# Fitting a helical minibinder to a MarR family regulator

The chemical problem at this site was that its hydrophobic surface came mixed with charge. Small nonpolar patches lay among glutamates, arginines and exposed backbone, so a binder had to cover them without stranding the polar groups next door. The target was a MarR family DNA-binding transcriptional regulator from Actinomycetes, and the binder was an 83-residue helical miniprotein.

Target sequence: MTNTHGQVGPAVDVPVDADVLRAGINGPGHLSRRLFQAHGRLWQDKLDDKLTGPQFTVLGVLCLEGPMDQRTLGEHARLDKSTTTPLLERLQQRELLDITKGETDKRRKILTITEKGRSMVAETAPLAVEVGESMLAPLSEAEREQLLRLLRKVC

Starting binder: SAEDERIARQAERDIIRAAAKYKAAKAAAIASGDPDNPEYQKEIAMLYLVFKFSVRSYVKYVKRNFGGGVSDEEIDELYALLN

The two are predicted to dock like this:
């Protein structure tokens, strides 16, 4: 193998040269982290005193899909169990959702959004939309639609 | 199951309660003599959204857990609660 300076590099498995390393750090992993950070800063500015992003997602899913157990919620909200359990406890403490045990299987937790929770979603959803619009403001409408389409394709 | 029926009935009661709050807010705006006041209209719009969320929650739950779902006629009856 020849590196960018014309020298023969290692021919064995898995040496990481500078070109491979550069592709890794400039790829979709890095860009997705930058997108997450940009979104998070804007979210904090508009919504930090009301809901976190994951809290908004959980309440929104329950508004749109109705009562469900914790496993099903985790699947809809794309949250893992270690993140989901403490998040649900905090939302219950704020009276934004109720957690009840299943009658047949007492280990099953049924999640139901409260009226206070639905009101919080109604109040915050326009602000969440504004965050997304602000994040993508440098893009044309066509570019925004294409970006979202491509992100859904890969996620 | 009996659990599914209990949850569905609670969701239906939530619809009735949300409709009652919406109607009370509209009545209060009329009684004020200034029904077009932006604060009243903001509250009425929010309560309407809460009502719509409660209907959607019920419809989705019934569709997921019962074979027949919620008919368009039943949905119309739920929306008639706002009158």

Every structure and binding effect here was computed, and none was measured. Each step mutated the parent sequence, meaning the best design up to that point, and was judged against it.

## Helix 2 along the target's L62 to P67 stretch

Step 1 combined R56Y and K60Y, and the thing to know about this pair is that it greatly weakened the predicted interaction. In the parent, binder R56 had rested on target L64 and hydrogen bonded to its backbone, while K60 lay against target E65. The variant had no reliable modelled placement. Swapping flexible cations for rigid rings may have spoiled both fit and charge, but neither mutation could be blamed individually. Both were dropped.

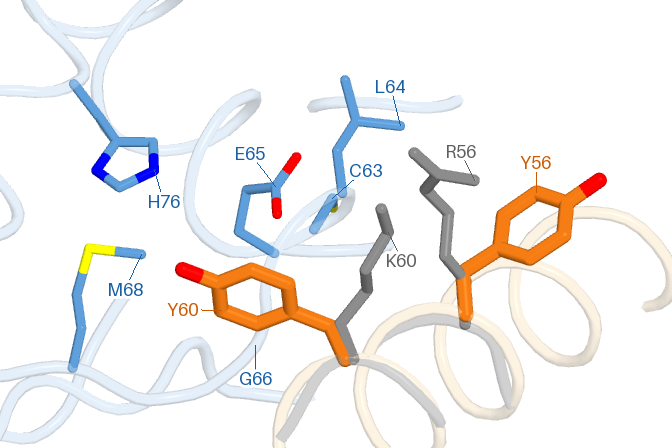
R56Y and K60Y overlaid on the parent's pose near target L64 and E65, with old side chains gray, new ones orange and target residues blue. Here and below, any dashes link polar atoms that lie close in one sampled model; the text goes by what most predictions agree on, which may be fewer bonds.

For S57I with Y61V, in step 2, predicted binding was far lower. Binder S57 had hydrogen bonded to the backbone of target L62 and C63, and Y61 had covered target P67. Isoleucine has no hydroxyl and valine has much less reach than tyrosine, so either could have contributed. The model could not settle on a complex, and the parent stayed.

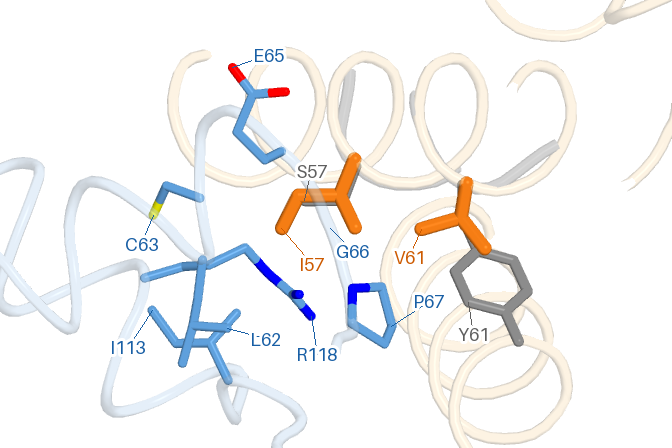
S57I and Y61V overlaid on the parent's pose, with target L62, C63 and P67.

## The charged contacts at E103, E115 and R118

In step 3, the binder bearing R6K and S54D was predicted to engage the target far less tightly than the parent. R6, on helix 1, had formed a salt bridge with target E103, and S54, on helix 2, had sat against target R118. Lysine keeps the charge and aspartate might seem a natural partner for arginine, so the old contacts did not readily explain why no dependable arrangement emerged. The pair was discarded.

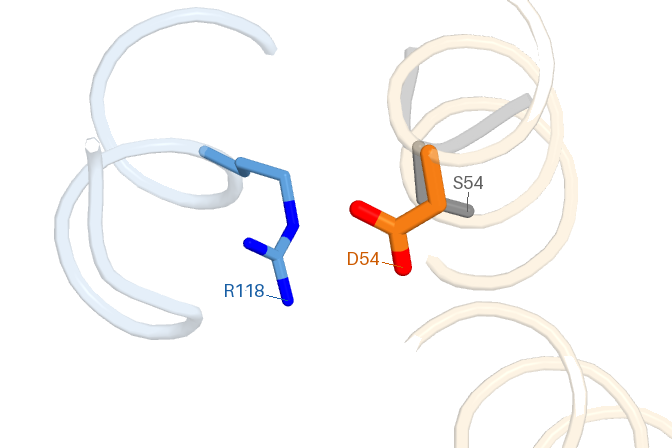
S54D beside target R118.

Step 4 tried R17S, and by the model's reckoning this variant was about as good a binder as the parent. The salt bridge from helix 1 to target E115 gave way to a glancing contact, and an approach between like charges, binder E3 and target E103, also disappeared. The bridge was apparently dispensable, perhaps because binder K21 also paired with E115. With no clear gain, R17 was retained.

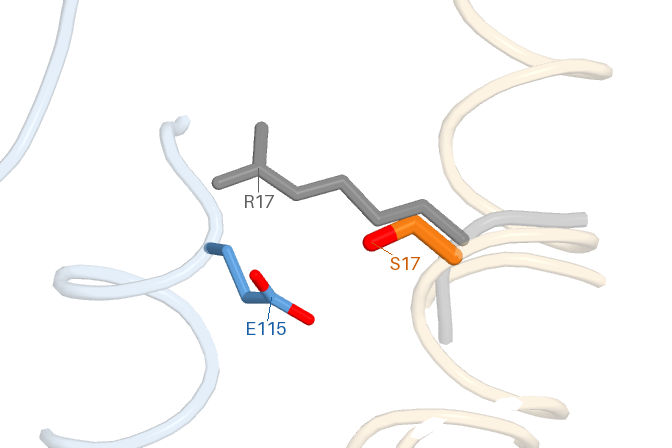
R17S beside target E115.

## The middle and end of helix 2

Owing to R64Q, in step 5, the predicted complex weakened sharply. Binder R64 had donated hydrogen bonds to the backbone of target E65 and P67. Glutamine can donate too, but it is shorter and neutral, and the variant could not be placed with confidence. The position probably needed arginine's reach, its charge or both, and R64 stayed.

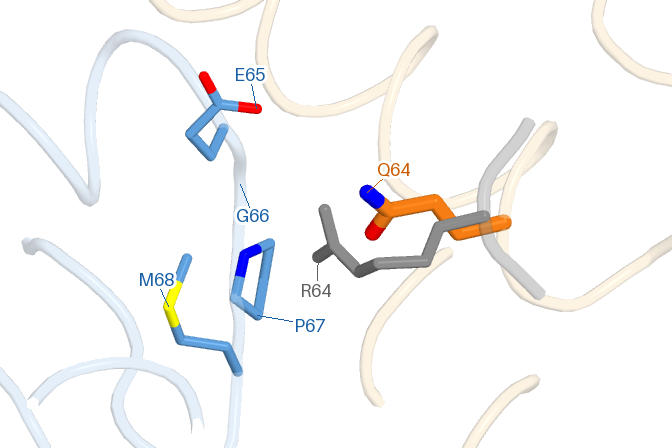
R64Q near target E65, G66 and P67.

Regarding the target, the F53Q variant of step 6 was a far worse predicted binder than the parent. Binder F53 had nestled among target C63, R118, V121 and A122, spanning two helices. A polar amide is a poor substitute for a phenyl ring in such a largely nonpolar hollow, which likely explained the lack of a convincing bound structure. The mutation was rejected.

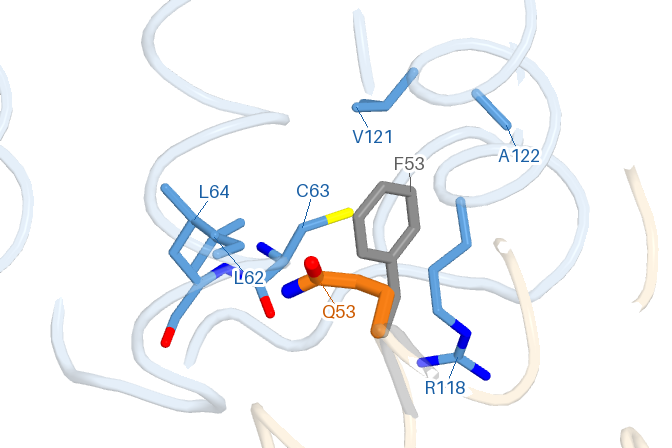
F53Q overlaid on the parent's pose, among target C63, R118, V121 and A122.

Step 7 tested Y61V by itself, and the thing to know is that it severely weakened the computed interaction. Aromatic rings stack well on proline, and valine probably could not cover target P67 as the binder's tyrosine had. The binding mode became uncertain, and Y61 stayed. This mutation was thus enough to account for step 2, leaving the effect of S57I unknown.

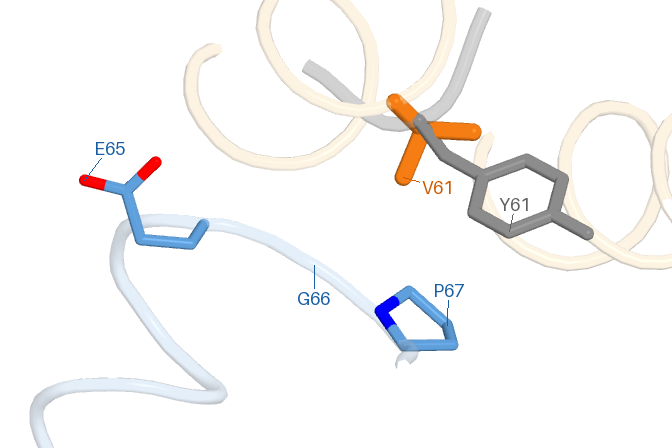
Y61V near target P67.

For K60L, in step 8, modelled binding was much lower. Binder K60 had lain along target E65, although without a salt bridge. Leucine offered hydrocarbon but no positive charge, and the model found no trustworthy fit. That suggested the acidic neighbour called for more than nonpolar contact, and the parent was unchanged.

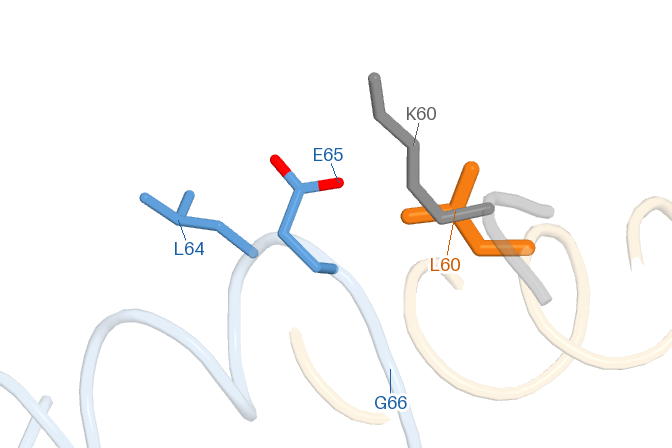
K60L near target L64 and E65.

The binder bearing K60R, in step 9, was predicted to engage the target more tightly than the parent. Arginine kept the contact with target E65 and added a salt bridge to it. Its longer reach and broad guanidinium group plausibly met the carboxylate where lysine had not, consistent with the poor showing of the uncharged replacements. K60R became part of the parent sequence.

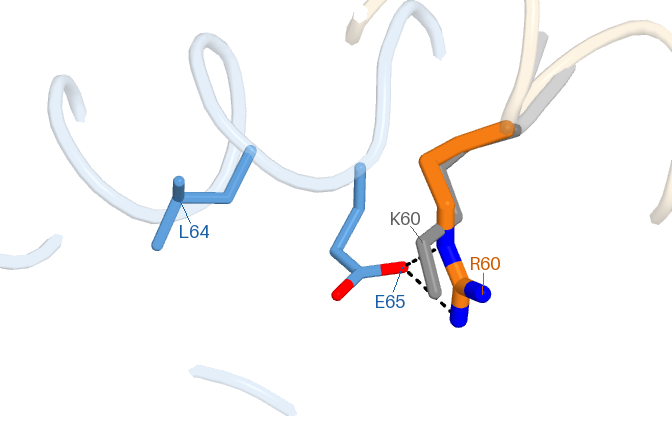
K60R near target L64 and E65.

Step 10 paired S54A with R64N, and by the model's reckoning the result was a far weaker binder than the new parent. Binder S54 had touched target R118, and R64 had bonded to the backbone at E65 and P67. No credible complex remained. Given step 5, an even shorter amide at position 64 was the natural suspect, though S54A was never tested alone. Neither was kept.

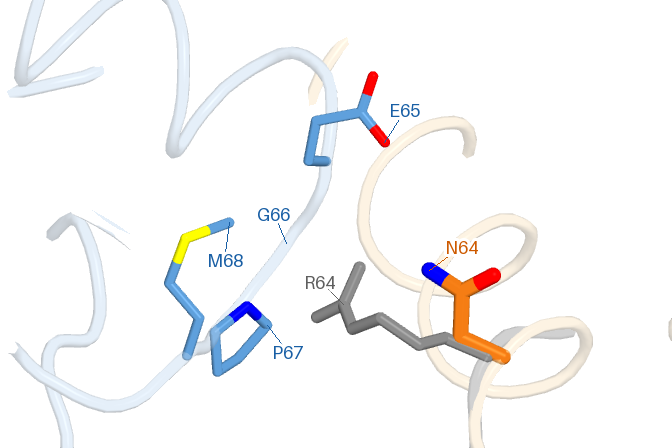
R64N overlaid on the parent's pose, near target E65 and P67.

Owing to F53S, in step 11, the computed complex weakened drastically. Serine would leave most of the space between target C63, R118, V121 and A122 empty, and the binder's position became doubtful. As with glutamine, the likely cause was the loss of a large nonpolar surface, and F53 remained.

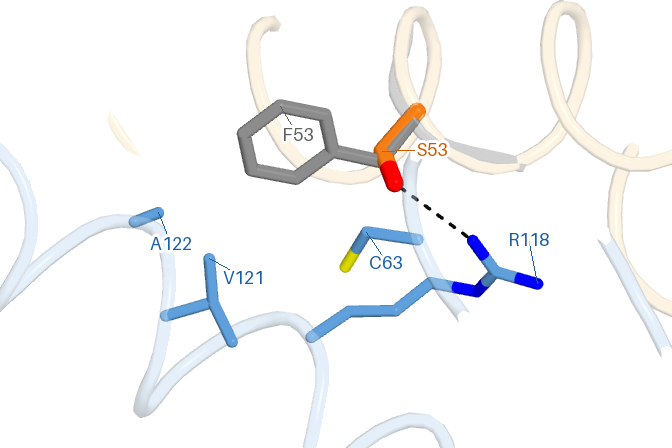
F53S among target C63, R118, V121 and A122.

Regarding the target, the R56I variant of step 12 was a better predicted binder than the parent. Isoleucine gave up the hydrogen bond to the backbone of target L64 but still leaned on that residue. A compact aliphatic group may have suited the leucine better than a long, flexible cation. The tyrosine of step 1 had been bulkier and accompanied by K60Y, so it did not contradict this reading. R56I was carried forward with K60R.

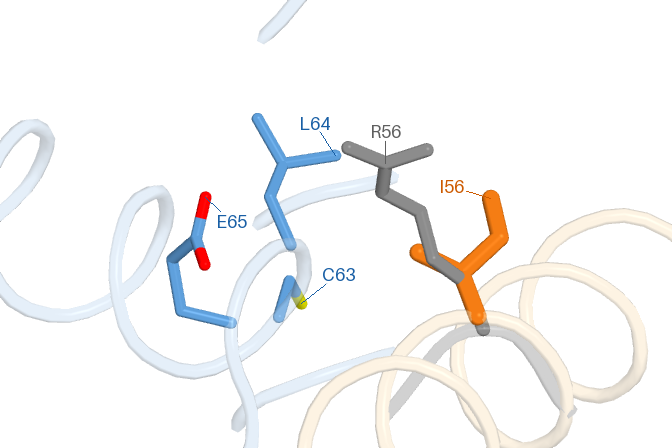
R56I near target C63, L64 and E65.

## The surfaces around P67, A122 and E123

Step 13 combined D36N and Y61F, and the thing to know is that they left the predicted interaction about where it was. Binder position 36, in a loop, made no consistent target contact with either side chain. Phenylalanine covered target P67 as tyrosine had, which, alongside the valine result, suggested that the ring mattered more than the hydroxyl. Neither mutation was adopted.

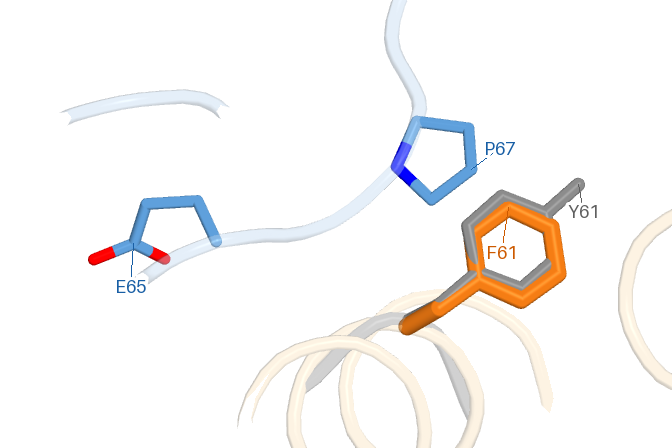
Y61F near target E65 and P67.

For M46F, in step 14, predicted binding was far lower. Binder M46, toward the start of helix 2, had lain against target A122 and E123. A rigid, wide ring may not have fitted where methionine could bend, although without a reliable model of the complex, a clash was only a guess. The parent stood.

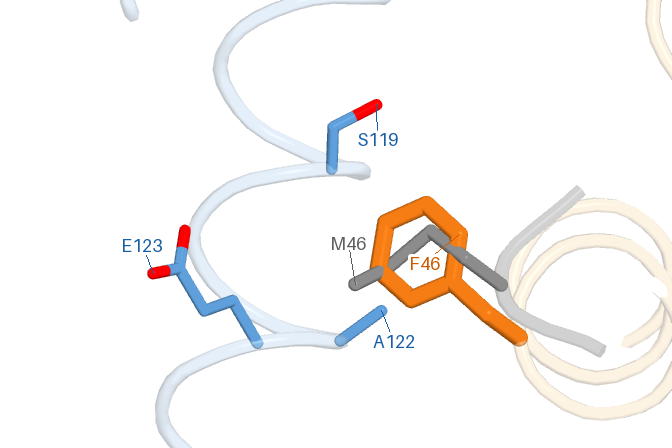
M46F near target S119, A122 and E123.

In step 15, the binder bearing M46I and L49T was predicted to engage the target more tightly than the parent. I46 kept the contact with target E123 but lost the one with A122, while T49 touched A122 as leucine had. More compact side chains may have let the helices sit together more comfortably, in keeping with step 14. The contacts did not explain the gain, however, and neither mutation could claim it alone. Both joined the parent sequence.

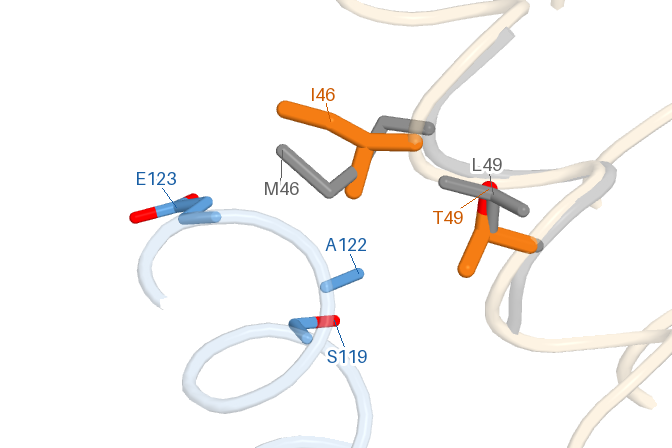
M46I and L49T near target A122 and E123.

Step 16 combined F53S and D76A, and by the model's reckoning this variant was a far weaker binder than the parent. Binder D76, on helix 3, had no persistent target contact, whereas F53 still filled the hollow at C63, R118, V121 and A122. The variant had no well-defined bound position. F53S alone had done the same in step 11, making it the probable cause, and both mutations were dropped.

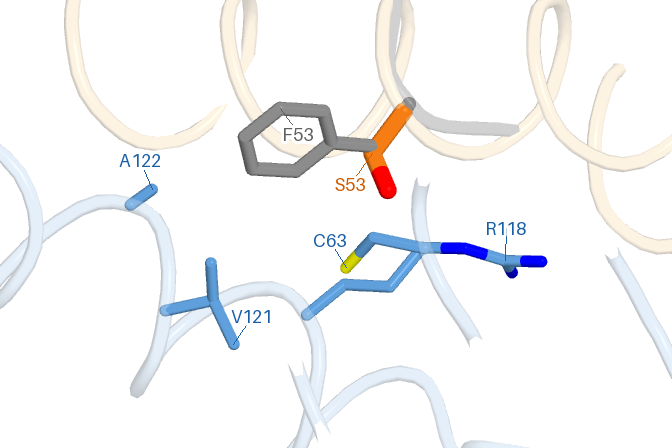
F53S overlaid on the parent's pose, among target C63, R118, V121 and A122.

## What this target wants from a binder

The best design came from step 15 and carried M46I, L49T, R56I and K60R. It was predicted to bind far better than the starting design, with a confidently modelled interface.

Final binder: SAEDERIARQAERDIIRAAAKYKAAKAAAIASGDPDNPEYQKEIAILYTVFKFSVISYVRYVKRNFGGGVSDEEIDELYALLN

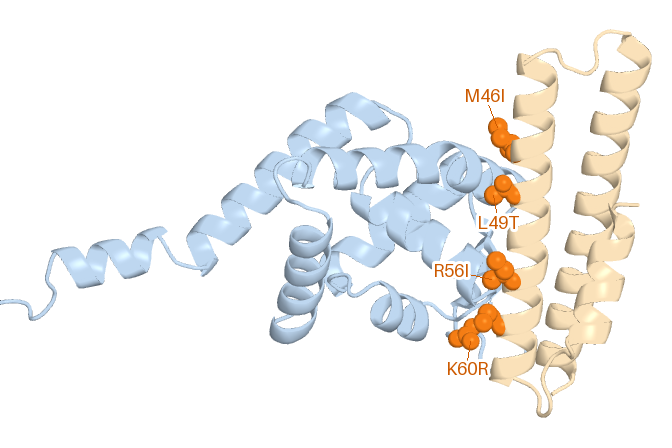
The final complex, with the target pale blue, the binder pale orange and side chains that differ from the start as orange spheres.

The predictions favored an interface carried by helix 2, with phenylalanine at 53 in the hollow by target V121 and A122, and an aromatic ring at 61 over target P67. They favored arginine at both 60 and 64, each of which formed a salt bridge with target E65 in the final model, with R64 also bonding to the backbone. Isoleucine at 56 suited target L64, and compact residues at 46 and 49 were favored as a pair.

Binder S54 sat against target R118, and S57 hydrogen bonded to R118 and the L62 and C63 backbone, though neither serine was mutated alone. Helix 1 added salt bridges from E3, R6 and K21 to target R108, E103 and E115 respectively, while R17 appeared optional.

The computed results argued against polar residues at 53, valine in place of the ring at 61, neutral replacements for the cations at 60 and 64, and a bulky aromatic at 46.